# Designing a minibinder against an archaeal ADP-ribose pyrophosphatase

The target is an ADP-ribose pyrophosphatase from Archaea. The site spans several strands and neighbouring loops, where aromatic residues lie among charged ones.

Target sequence: MEEKSREHVGAYTCVFNSDFSEMLLLWRKKEERDGKVIKGWGNVGGSVEPGETALEACAREAREEIGIDFDPKKLIHIGSKTSPETSLRKWSIYFYAVSMDESSEIKLNDESRGYGWFDRKELPNETLDSKEDILGWWALAEKAFKNGQIHI

Starting binder, 72 residues: MKRKRIRIRMDGLSADEAIDEAFEALRKAGYLGKRIRVWAAGEYLVVSYDPNALSEEELRRAVEEALERARQ

The two are predicted to dock like this:
Amino acid sequence: MEEKSREHVGAYTCVFNSDFSEMLLLWRKKEERDGKVIKGWGNVGGSVEPGETALEACAREAREEIGIDFDPKKLIHIGSKTSPETSLRKWSIYFYAVSMDESSEIKLNDESRGYGWFDRKELPNETLDSKEDILGWWALAEKAFKNGQIHI
Amino acid sequence: MKRKRIRIRMDGLSADEAIDEAFEALRKAGYLGKRIRVWAAGEYLVVSYDPNALSEEELRRAVEEALERARQ
């Protein structure tokens, strides 16, 4: 019986402006992840470290990658995905959403070369995740935000 | 204040290469904290910027020179 390896866990935050018309994307440096080269526009986030939750990782990554201290209560879980059963390496990725004042100063660390605020109708082509996935997260974030602010 | 856009031909650079070189040039020039956006669209590198923070001439000089060096 093959020994189970530890699951890799990632946590990412879809960061929006206050009316959810634009999403923040980071232009990531080329890096190798799971034997693949990763390069392109991505969300704030990274690996969940030992002893932290996915929510805590999202907050830490935002502080490290863009210099923003998000109130954890404003980070809303919007979904997750996991490795296929056929994958040699097991992974899970958790996605959160938050809004921020887009006039706030973004202070990049050395993991990204730049950033941009993108309208959903004008997403760049070199995204790390498919445009279909990004738009799906956008819709989930809008739904979660509406559900958290307005009850009928 | 409204942002402006410029378009710069990539001329043989891939989108990845052009965007990398543009951000590196903007970082070296100290422009990154000015809410600059850079992306590729068709044959062009598109740069959106705040005209109150820097001039189009400064922006073109930094980015076009970097792209020219990258083609060598």

All structures and outcomes here are computed predictions that no measurement has verified. Each round tests substitutions on the current lead, the best design so far. Target residues are always identified as such; all others belong to the binder.

## Helix 1, the following loop and the strands

Q: Is binding gained or reduced with G to K at position 33?

A: Neither; predicted binding is about unchanged, and the starting design stays. This loop glycine has no steady contact, and lysine only grazes target Y115. New links from the L32 backbone to target Y115 and from R35 to target E22 bring no net benefit.

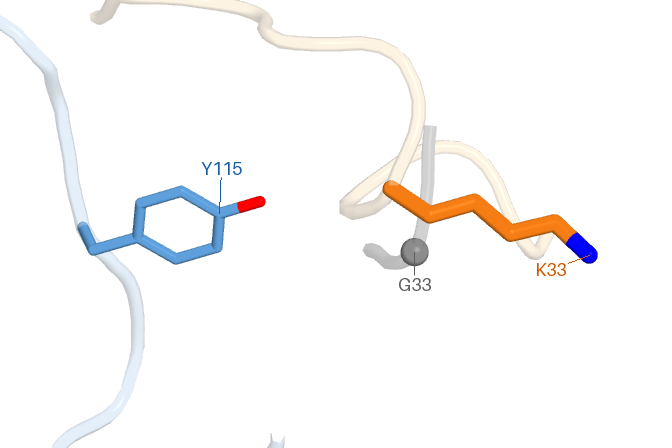
G to K at position 33 beside target Y115, with the old side chain gray, the new one orange and target residues blue. Here and below, any dashes link polar atoms that lie close in one sampled model; only those that persist from model to model count as bonds in the text.

Q: Does F to H at position 23 tend to improve or spoil binding?

A: It is predicted to spoil it badly. F23, on helix 1, nestles against target W27, W41, R113 and G114. With histidine, no reliable binding arrangement emerges, perhaps because its ring is too polar for this patch.

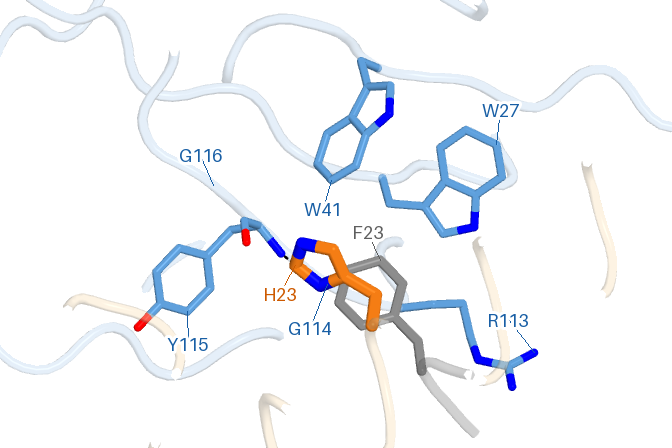
F to H at position 23, with target W27, W41, R113 and G114.

Q: Would R to Y at position 5, F to S at 23 and R to K at 37 leave binding unaffected?

A: No, predicted binding drops sharply, and the binder's placement becomes uncertain. In the current lead, strand residues R5 and R37 form salt bridges with target E122 and E22, respectively. Disturbing these or removing the F23 ring could each contribute.

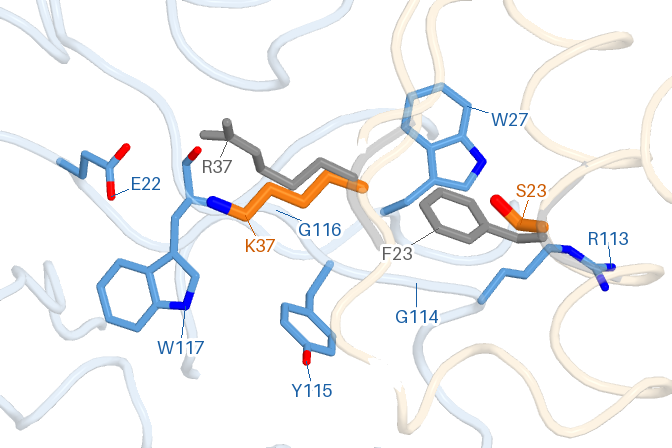
R to K at position 37 and F to S at 23, overlaid on the earlier pose, with target E22, W27 and W117.

Q: Would swapping in R to K at position 35 improve the current lead?

A: No, it is a predicted setback. Loop residue R35 forms a salt bridge with target E102 and hydrogen-bonds to its backbone. Lysine keeps the charge but yields no dependable pose, so arginine's reach or branched tip may matter.

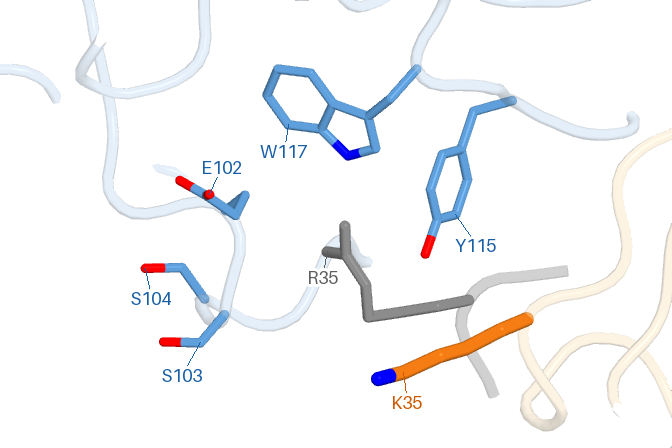
R to K at position 35, with target E102, Y115 and W117.

Q: What happens to affinity with E to D at position 24?

A: Predicted affinity rises greatly, and this becomes the current lead. E24, on helix 1, has no stable partner, whereas the shorter aspartate forms a salt bridge with target R113. R35 also moves its salt bridge from target E102 to target E22 and settles against target W117, so the benefit may extend beyond position 24.

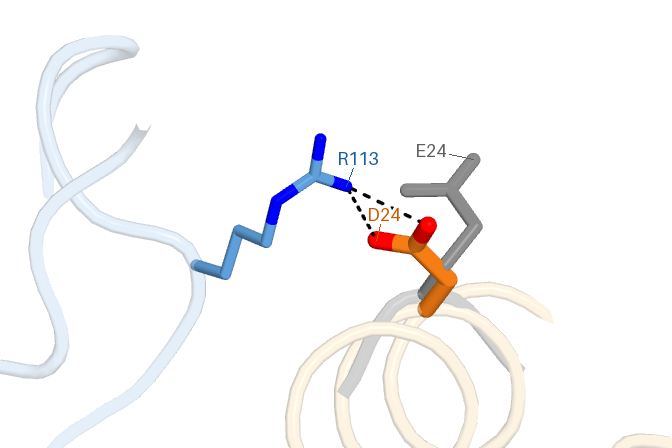
E to D at position 24, with target R113.

## The face of helix 1 and its flanking loops

Q: Does I to Y at position 19 reduce affinity?

A: Yes, modelled affinity falls steeply. I19 rests against target W27, and the tyrosine variant cannot be placed reliably. Its larger ring may crowd that contact.

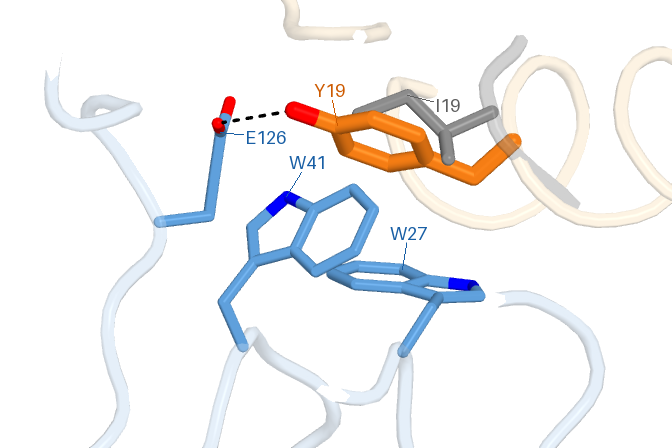
I to Y at position 19, with target W27, W41 and E126.

Q: Is binding gained or reduced with F to M at position 23, D to W at 24 and R to T at 27?

A: Predicted binding is greatly reduced, with no convincing pose. The substitutions affect F23's packing, D24's salt bridge and R27's hydrogen bonds to the backbone of target S112 and R113. None can be blamed alone.

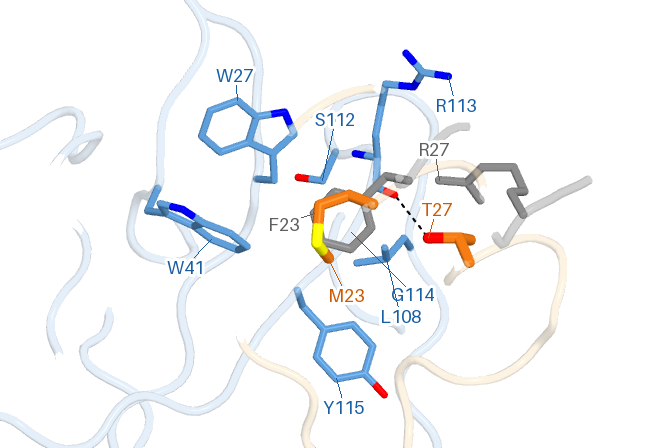
F to M at position 23 and R to T at 27, with target W27, W41, S112 and R113.

Q: Do S to D at position 14, D to E at 24 and R to A at 35 tend to improve or spoil binding?

A: They are expected to spoil it severely. Loop position 14 makes no lasting contact either way. Position 24 loses its bridge to target R113, and A35 loses arginine's contacts with target E22 and W117. Either loss could matter.

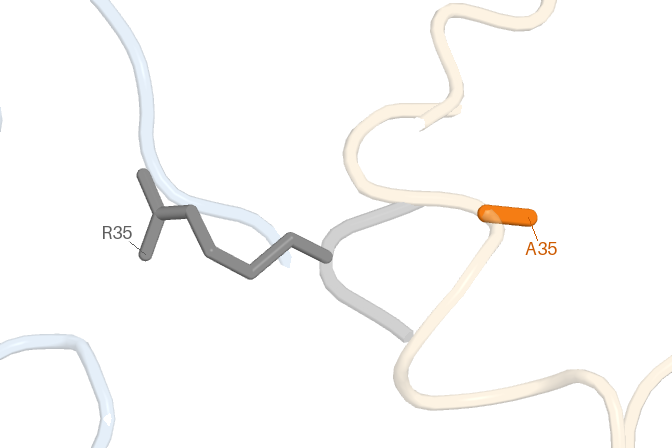
R to A at position 35, with the old binder overlaid on the new pose and no target residue close enough to draw.

Q: Is it true that F to L at position 23 would leave binding unaffected?

A: No, predicted binding rises greatly, and L23 joins the current lead. Leucine touches the same target residues, W27, W41, R113 and G114, where its smaller hydrophobic shape may fit better. R3 gains a salt bridge to target E122. D20 and D24 lose theirs to target R113, so those bridges appear dispensable here.

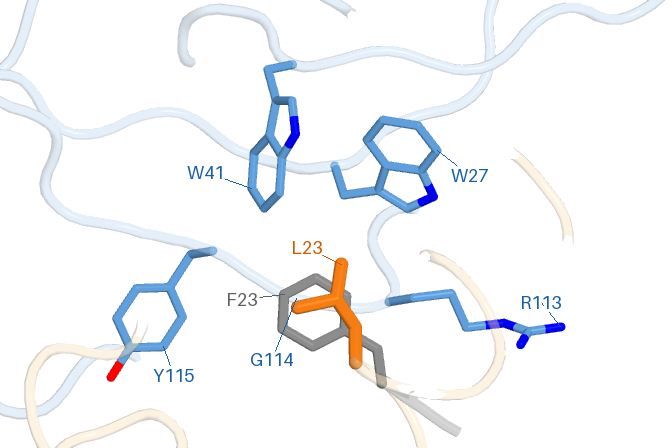
F to L at position 23, with target W27, W41, R113 and G114.

## The strands and their surroundings

Q: Would swapping in W to F at position 39 improve the current lead?

A: No, the prediction is a setback. Both rings, on strand 2, lie against target E122 and P124. However, R3's salt bridge and V38's backbone hydrogen bond to target W41 disappear. Although helix 1 regains some contacts, the smaller ring may seat the strand less well.

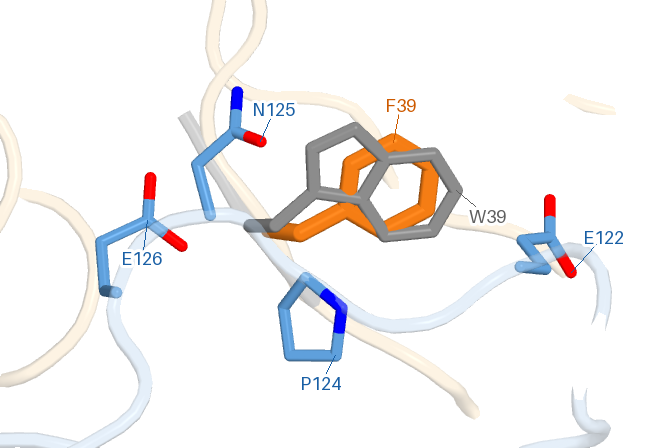
W to F at position 39, with target E122 and P124.

Q: What happens to affinity with R to K at position 5, R to G at 35 and R to V at 37?

A: Computed affinity falls sharply. K5 keeps the bridge to target E122, but G35 loses contact. V37 still touches target F118, without arginine's bridges to target E22, D119 and E122. Removing positive charge beside these acids is a plausible cause.

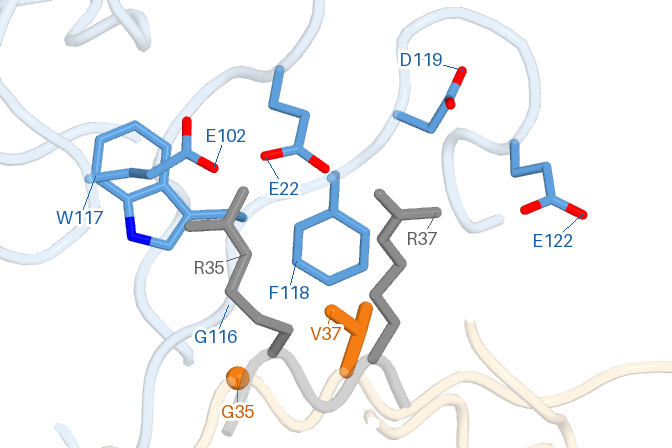
R to V at position 37 and R to G at 35, with target E22, F118, D119 and E122.

Q: Do R to F at position 3, L to N at 23 and L to A at 32 reduce affinity?

A: Yes, a large drop is predicted, and the pose is unresolved. In the current lead, R3 pairs with target E122, L23 meets the target's tryptophans, and L32 leans on target Y115. Lost charge and lost hydrophobic contact may both contribute.

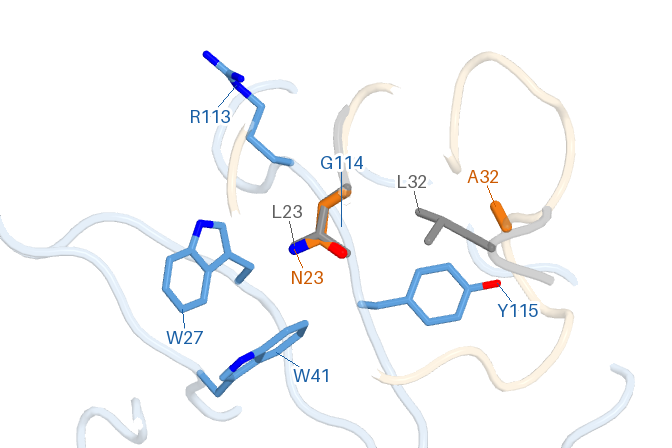
L to N at position 23 and L to A at 32, overlaid on the earlier pose, with target W27, W41 and Y115.

Q: Is binding gained or reduced with R to Y at position 7, A to E at 29 and G to K at 33?

A: Predicted binding is gained, and all three enter the current lead. Positions 7 (strand 1) and 29 (helix 1) have no steady target contact before or after, while position 33 keeps its backbone hydrogen bond to target Y115. The contacts do not explain the gain.

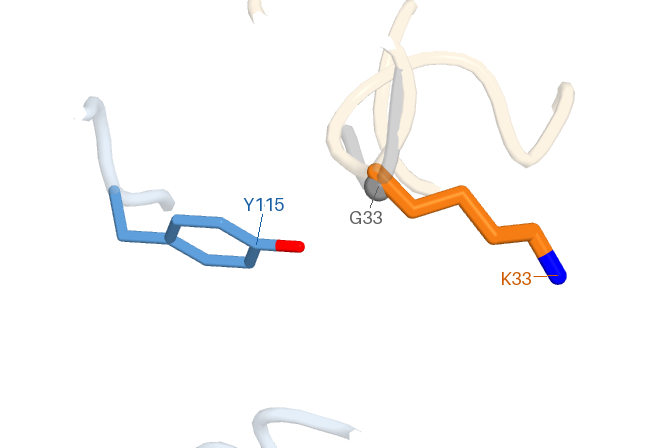
G to K at position 33, with target Y115.

Q: Does V to W at position 38 tend to improve or spoil binding?

A: It is predicted to spoil it badly. V38 ties strand 2 to target W41 through a backbone hydrogen bond. Tryptophan leaves no trustworthy pose, possibly because its bulk prevents that close approach.

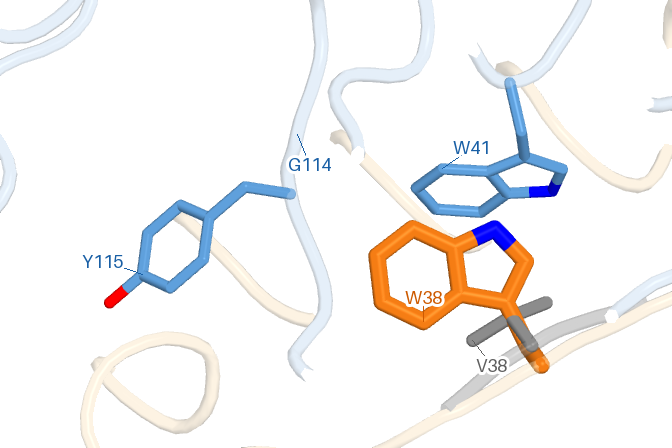
V to W at position 38, overlaid on the earlier pose, with target W41, G114 and Y115.

Q: Is it true that R to M at position 27 would leave binding unaffected?

A: Yes, predicted binding is essentially unaffected, so R27 stays. Methionine loses the hydrogen bonds from helix 1 to the backbone of target L108 and S112 but still rests on target L108. Packing may be enough here.

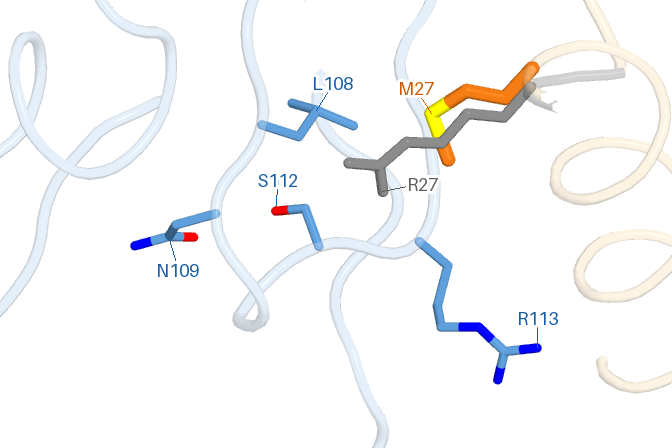
R to M at position 27, with target L108 and S112.

Q: Would swapping in R to I at position 5 improve the current lead?

A: No, a setback is expected. R5 lies against target E122 and forms a salt bridge with it. The shorter, uncharged isoleucine scarcely reaches it, which probably explains the loss.

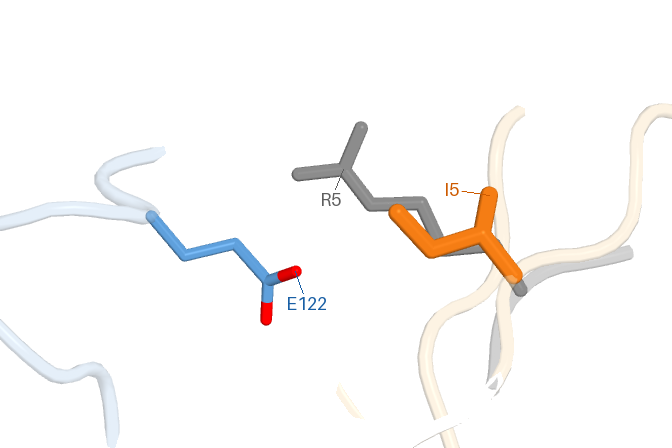
R to I at position 5, with target E122.

Q: What happens to affinity with R to V at position 37?

A: Predicted affinity falls steeply. Valine keeps contact with target F118 but loses the bridges to target E22, D119 and E122 and the hydrogen bond to target W117's backbone. This acidic cluster appears to need more than hydrophobic contact.

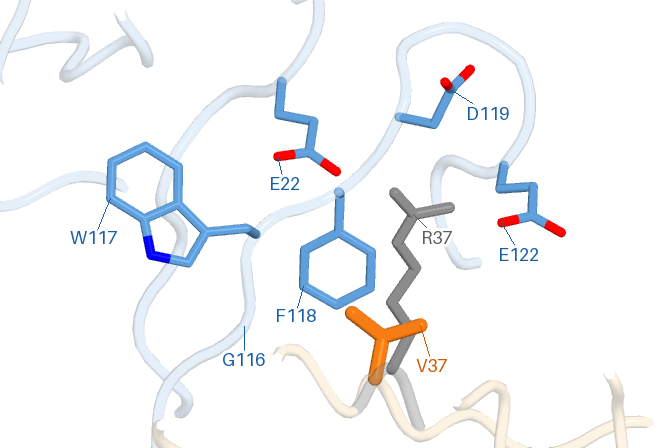
R to V at position 37, with target E22, W117, F118, D119 and E122.

## The whole interface

The best design carries R to Y at position 7, F to L at 23, E to D at 24, A to E at 29 and G to K at 33. It is predicted to bind far better than the start, with a confidently modelled interface.

Final sequence: MKRKRIYIRMDGLSADEAIDEALDALRKEGYLKKRIRVWAAGEYLVVSYDPNALSEEELRRAVEEALERARQ

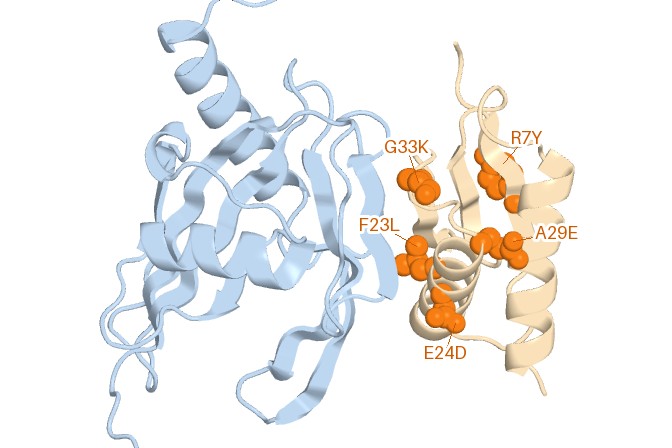
The final complex, with the target pale blue, the binder pale orange and side chains that differ from the start as orange spheres.

On helix 1, the predictions favor medium-sized hydrophobic side chains, I19 and L23, against the patch around target W27. They prefer aspartate to glutamate at position 24, although its salt bridge does not persist, and accept arginine or methionine at 27.

Facing the target's acids, they favor arginine at positions 5, 35 and 37. On strand 2, they prefer compact valine at 38 and broad tryptophan at 39. They argue against polar residues at 23, large aromatic rings at 19 or 38, and removing the positive charge opposite target E22, D119 and E122.